Biochemist: The target is the hazel pollen allergen Cor a 1: MGVFNYEVETPSVIPAARLFKSYVLDGDKLIPKVAPQAITSVENVEGNGGPGTIKNITFGEGSRYKYVKERVDEVDNTNFTYSYTVIEGDVLGDKLEKVCHELKIVAAPGGGSILKISSKFHAKGDHEINAEEMKGAKEMAEKLLRAVETYLLAHSAEYN
The starting design is a 64-residue minibinder: DDDEDEARAAFEEEVDEAIEAFFYYLFRDDDDDDDDDDEDDGEAQIFILFMLPFLRYLLILRAQ

Backbone model:
């Protein structure tokens, strides 16, 4: 069974504790607020946000995919580690058994933070994830990271 | 000031582009719907599953 790892690391002007709290408490609320036609809801169907919580993400009506379920695996308010696993959903198809995500936030020199998102895609059986399938996600992430960096530099220059 | 305004607009435009890409992959239509093999669209699966955690972060950053 193959495991494909992909990691992204990005700076943030938000202090680490505040970013971690916002991600754990507010991230799920923002998505359906901003993009309701793509993601209709994110709801806790079991638990209240701690380890073992099951969240259901419902995709928009007419989407080729209907839902995913995520299980919260770890919430570490001391070391700012938050991990969860996509355990069910038609997006997994026949190719993927599960996808594990880990978010880690550390304080950065100068007052902000650094966010690291690590994703492990667990293939079913002999399936493999090839580099071409990652291309769209990698290109979008790289564009977004450059935009974040430019934004942070311009924001920092405001004080000088 | 103009540099900050341009950078903020560019960031927000890229976030909007990511949302549109998310929509594209969720509603990606193969008009070739013959009722037998739907294509195995690993690119769509990967994009959707990878971008969810990243999108959470981007929306928090934009709300600041």
């Amino acid at each position: 069974m193959g495991v494909f790892n992909y990691e992204v690391e990005t700076p943030s002007v938000i202090p680490a504790a505040r970013l971690f709290k916002s991600y754990v408490l507010d991230g799920d609320k923002l998505i359906p607020k901003v993009a309701p036609q793509a993601i209709t809801s994110v709801e806790n169907v079991e638990g209240n946000g701690g380890p073992g919580t099951i969240k259901n993400i419902t995709f928009g009506e007419g989407s080729r995919y209907k839902y995913v379920k995520e299980r919260v695996d770890e919430v570490d308010n001391t070391n700012f580690t938050y991990s969860y696993t996509v355990i069910e959903g038609d997006v997994l198809g026949d190719k993927l058994e599960k996808v594990c995500h880990e978010l880690k936030i550390v304080a950065a020199p100068g007052g902000g933070s650094i966010l690291k998102i690590s994703s492990k895609f667990h293939a079913k059986g002999d399936h493999e994830i090839n580099a071409e399938e990652m291309k769209g996600a990698k290109e979008m992430a790289e564009k977004l990271l450059r935009a974040v960096e430019t934004y942070l530099l311009a924001h920092s220059a405001e004080y000088n | 000031d103009d540099d900050e305004d341009e950078a903020r607009a560019a960031f927000e435009e890229e976030v909007d582009e990511a949302i549109e890409a998310f929509f594209y992959y969720l509603f990606r239509d193969d008009d070739d719907d013959d009722d037998d093999d739907d294509e195995d669209d690993g690119e769509a699966q990967i994009f959707i599953l990878f971008m969810l955690p990243f999108l959470r972060y981007l929306l928090i950053l934009r709300a600041q």
Where does it sit?

Structural biologist: Binder helix 2 lies between the target's sheet and helices, reaching target Y23, H101 and I117. Binder helix 1 runs along the target helix bearing M140 and Y151 and ends by the loop around target S63. Every structure and outcome here is a computational prediction, with no assay behind it.

Biochemist: Trial 1 changes E to P at position 4, A to Q at 21 and L to I at 52. What happens?

Structural biologist: Predicted affinity rises, making this the running best. In helix 2, L52 only grazed the target, whereas I52 packs against target I39, I57 and F59, suggesting a better hydrophobic fit. P4 removes a negative charge near target E158, and Q21 hardly reaches target M140. No single mutation can take the credit.

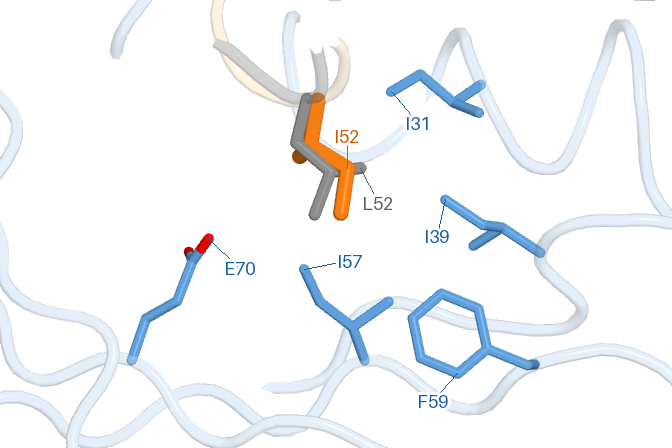
L to I at binder position 52 near target I39, I57 and F59, with the old side chain gray, the new one orange and target residues blue. In every panel, a dashed line is a polar contact in that particular model; the text goes by what most predictions agree on, which may be fewer bonds.

Biochemist: What about F to W at position 47, L to E at 59 and L to S at 61?

Structural biologist: That is predicted to bind far worse. In helix 2, L59 covered target L30, I31 and V34, but E59 keeps only L30. S61 lets go of target V148, and W47 of target G136. Polar groups probably serve these greasy surfaces poorly.

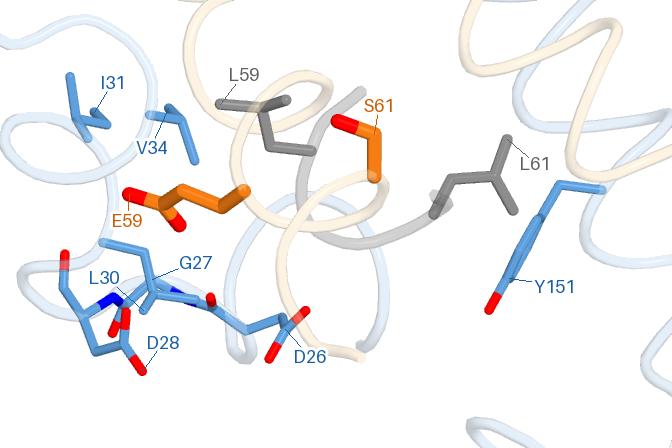
L to E at 59 and L to S at 61, with target L30, I31, V34 and Y151.

Biochemist: Trial 3 has A to F at position 44, F to M at 47 and L to H at 59.

Structural biologist: Predicted affinity falls sharply. M47 keeps phenylalanine's partners, target G136, A137 and M140, and F44 merely brushes target R64. The more polar H59 loses target I31, a plausible contributor, though the contacts hardly explain so large a drop.

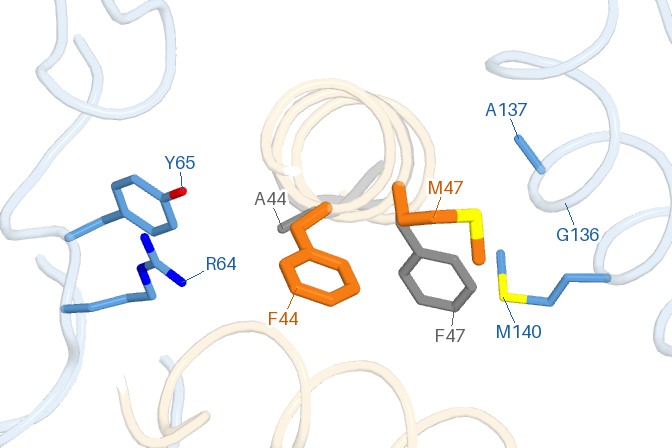
F to M at 47 and A to F at 44, with target R64, Y65, A137 and M140.

Biochemist: And R to Y at position 8, L to I at 58 and Q to F at 64?

Structural biologist: They are expected to reduce affinity. In helix 1, Y8 still rests on target Y151 but lacks arginine's hydrogen bond to it, which may matter. I58 keeps target L144. At the binder's tip, F64 adds target R18 to its contact with target I14, evidently without compensating.

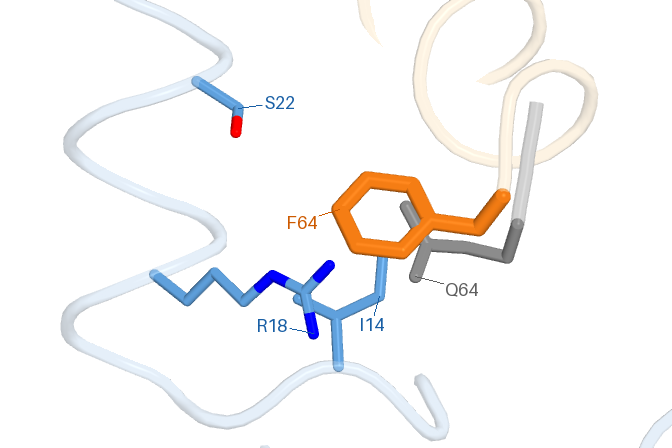
Q to F at 64, with target I14, R18 and S22.

Biochemist: Trial 5 pairs F to I at position 47 with L to W at 61.

Structural biologist: The pair is predicted to be damaging. I47 holds target A137 but gives up G136 and M140. W61 leaves target V148 for S12, V13, I14 and Y151, so the large ring seems to settle elsewhere instead of filling leucine's place.

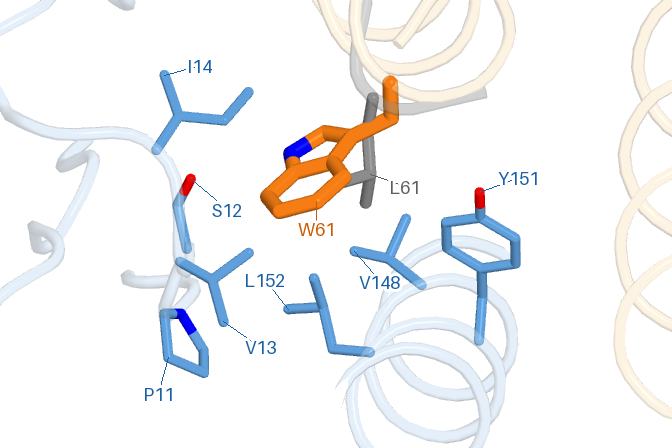
L to W at 61, with target S12, V13, I14, V148 and Y151.

Biochemist: How do P to A at position 53 and I to V at 60 fare?

Structural biologist: They are predicted to be tolerated, with no gain, so the running best stays. Midway along helix 2, A53 preserves the backbone hydrogen bond to target Y23 and the packing on target H101, neither apparently requiring proline. The shorter V60 keeps target S22 but loses Y23 and L30.

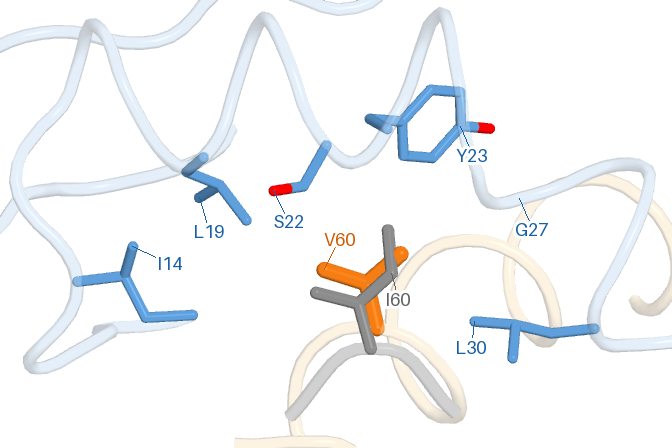
I to V at 60, with target S22, Y23 and L30.

Biochemist: Trial 7 is D to Y at position 2 and Y to W at 25.

Structural biologist: Predicted affinity is about the same, and neither is kept. Near the binder's N-terminus, Y2 lies against target T150, L153 and A154, where aspartate scarcely made contact. W25, like tyrosine, only skims target R64 and Y65. Extra packing at this edge seems to buy little.

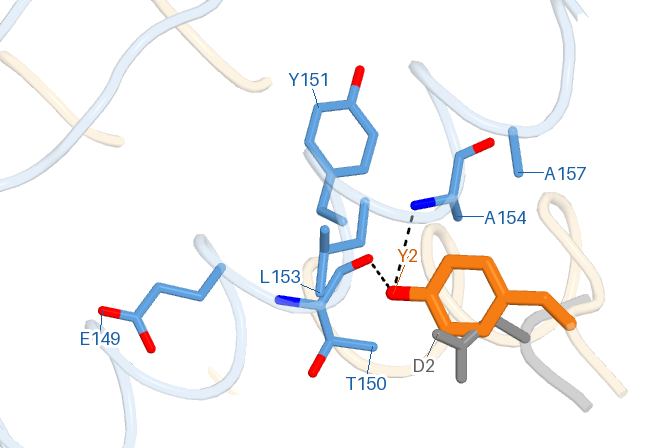
D to Y at 2, with target T150, L153 and A154.

Biochemist: What of E to D at position 43 with L to Y at 59?

Structural biologist: This variant is predicted to bind worse. Position 43 stays marginal, near target E133. Y59 keeps target L30 and V34 but swaps I31 for K33, suggesting that the ring misses part of the patch leucine fits.

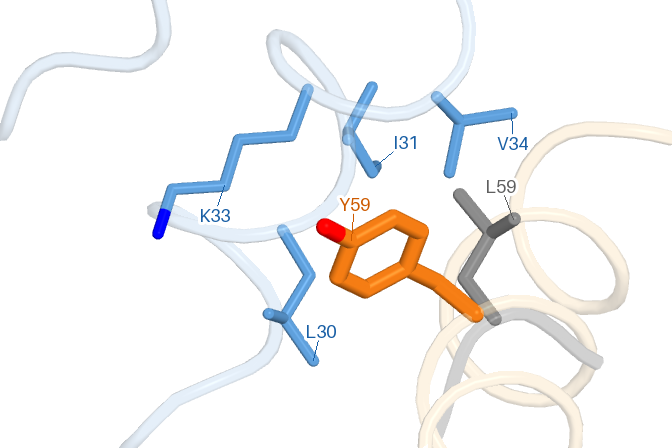
L to Y at 59, with target L30, I31, K33 and V34.

Biochemist: Trial 9 changes A to L at position 10 and I to W at 48.

Structural biologist: These are expected to reduce affinity greatly. Position 10 makes no lasting contact either way. In helix 2, I48 nestled among target F59, Y65 and V91; W48 retains F59 and reaches V68 but loses Y65 and V91. Tryptophan is probably too bulky there, and binder R8 also loses its hydrogen bond to target Y151.

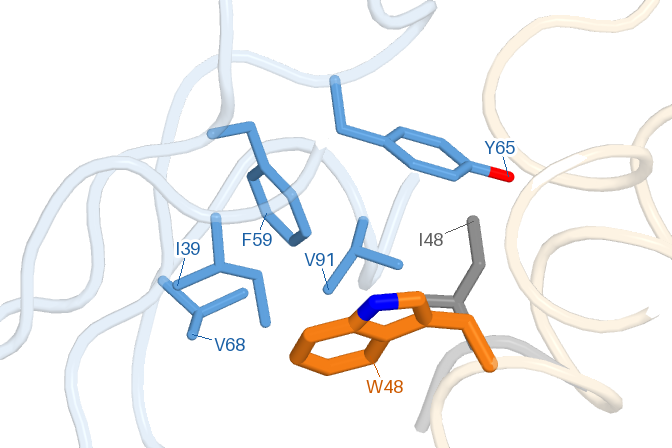
I to W at 48, with target F59, Y65, V68 and V91.

Biochemist: And E to A at position 14 with F to Y at 27?

Structural biologist: They are predicted to be advantageous, and both join the running best. At the end of helix 1, Y27 still packs on target G62 and S63 and adds hydrogen bonds to the backbone of target Q37 and E61. A hydroxyl plausibly suits these exposed loop backbones. A14 gives up glutamate's packing on target K143, and its share in the gain is unresolved.

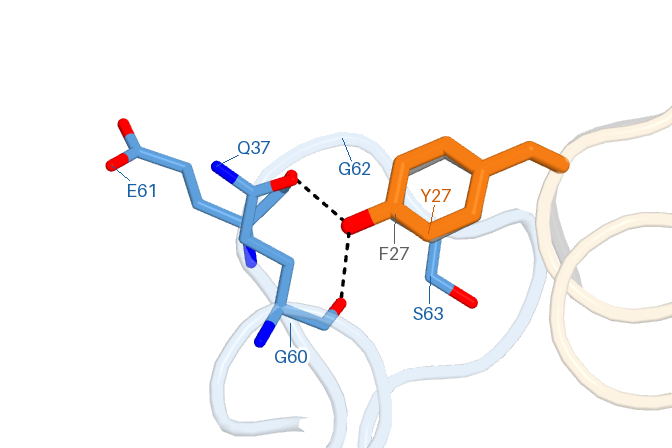
F to Y at 27, with target Q37, E61, G62 and S63.

Biochemist: Trial 11 makes L to A at position 58 and L to I at 61.

Structural biologist: The pair is expected to enhance affinity and is carried forward. A58 still touches target L144 despite its smaller size. I61 keeps target V148 and Y151 and adds L152. Less bulk beside a differently branched side chain may seat the end of helix 2 more snugly.

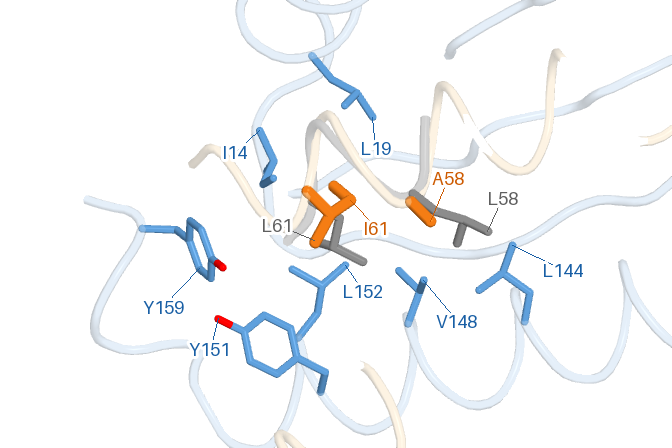
L to I at 61 and L to A at 58, with target L144, V148, Y151 and L152.

Biochemist: What about E to H at position 43, R to W at 62 and Q to V at 64?

Structural biologist: Predicted affinity falls. In the running best, Q64 packs on target I14 and Y159 and hydrogen-bonds to R18 and S22. Valine has no amide for those bonds and only grazes R18, a likely cost. H43 gains packing on target E133, while W62 finds no stable partner.

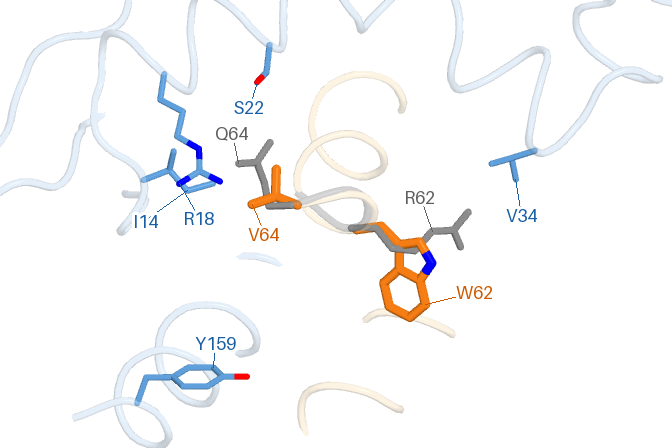
Q to V at 64 and R to W at 62, with target I14, R18, S22, V34 and Y159.

Biochemist: Trial 13 takes I back to L at position 52 and changes L to R at 59.

Structural biologist: It is predicted to bind much worse. L52 loses firm packing on target I39. R59 keeps only target L30, dropping I31 and V34. Both hydrophobic contacts loosen together, so the blame cannot be divided.

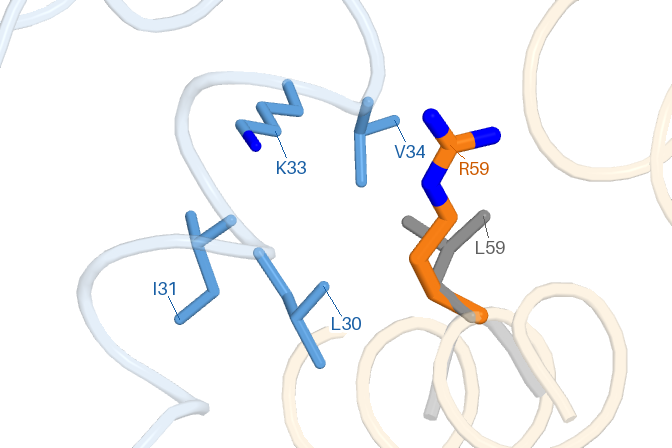
L to R at 59, with target L30, I31, K33 and V34.

Biochemist: And R to Y at position 28, F to R at 50 and R to L at 62?

Structural biologist: They are predicted to be severely damaging, and the binder cannot be placed reliably, so the new contacts are unknown. R28 lay near target R64, and R62 hardly met the target. F50, however, sat among target Y6, F121, M134, A137, K138 and A141. Putting a charge in that largely nonpolar pocket is my main suspect.

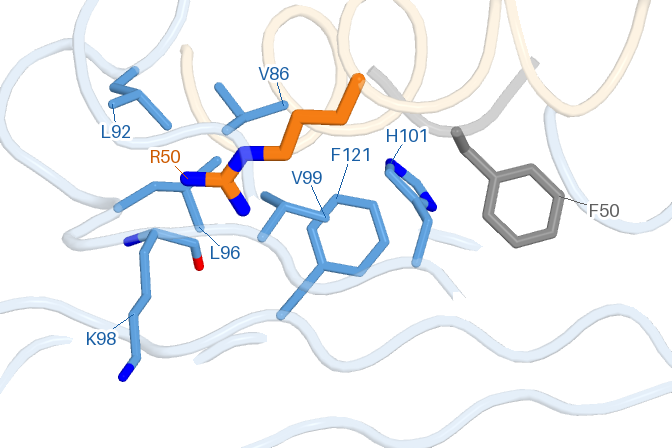
F to R at 50, laid onto the earlier design's pose, with target V99, H101 and F121.

Biochemist: Trial 15 has A to R at position 9, D to E at 41 and Y to I at 57.

Structural biologist: Predicted affinity barely moves, so the running best stands. R9 stays off the target. In the binder's loop, E41 keeps the salt bridge to target R64 and adds a hydrogen bond to target Y65. I57 retains target L19 and L115 and gains Y23, but loses T10, L145 and V148. Gains and losses may cancel.

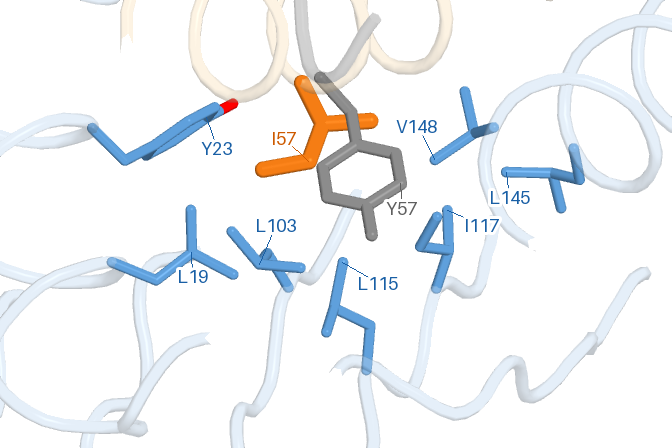
Y to I at 57, with target L19, Y23, L115, L145 and V148.

Biochemist: What happens with I to E at position 46 and F to W at 50?

Structural biologist: That is predicted to bind worse. I46 packed on target F121, E133 and M134; E46 shifts to target I129 and brings a negative charge near E133, probably causing repulsion. W50 spreads to target E7, V8 and S119 and hydrogen-bonds to the backbone of A137, but loses F121. Its own effect remains unclear.

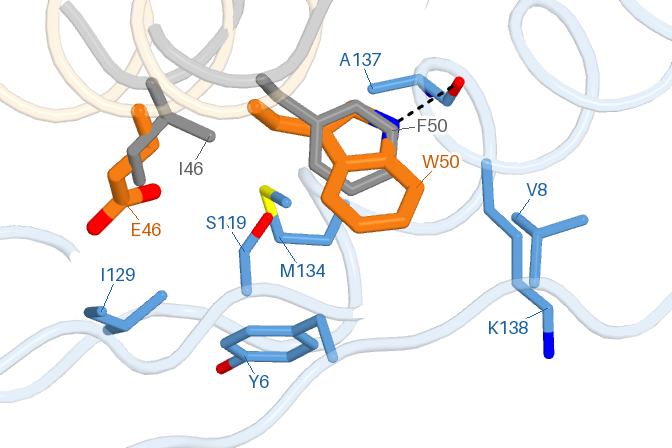
F to W at 50 and I to E at 46, with target Y6, V8, S119, I129, M134 and A137.

Biochemist: Which design is best overall?

Structural biologist: The one from trial 11, carrying P4, A14, Q21, Y27, I52, A58 and I61. It is predicted to bind far better than the start, with a confidently modelled interface: DDDPDEARAAFEEAVDEAIEQFFYYLYRDDDDDDDDDDEDDGEAQIFILFMIPFLRYALIIRAQ

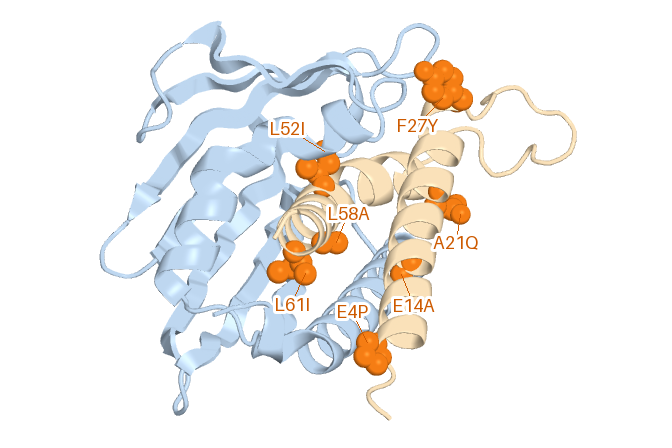
The whole final complex, with the target pale blue, the binder pale orange and side chains that differ from the start as orange spheres.

Biochemist: So what does this target want from a binder?

Structural biologist: The predictions favor a closely fitted hydrophobic helix 2, though the mutations came in groups, so individual preferences are inferences. They favor phenylalanine at binder position 47 against target M140 and at 50 beside target Y6 and F121. Medium aliphatic side chains suit the other main positions: isoleucine at 46, 48, 52 and 61, and leucine at 59 on target L30, I31 and V34. Small alanine suffices at 58, and 53, 57 and 60 appear more forgiving.

Around that core, the predictions favor hydrogen bonds from binder R8 to target Y151, Y27 to the loop backbones, and Q64 to target R18 and S22, with an acid at 41 facing target R64. They argue against charges at 46, 50 and 59, large rings at 48, 59 and 61, and a small polar residue at 61.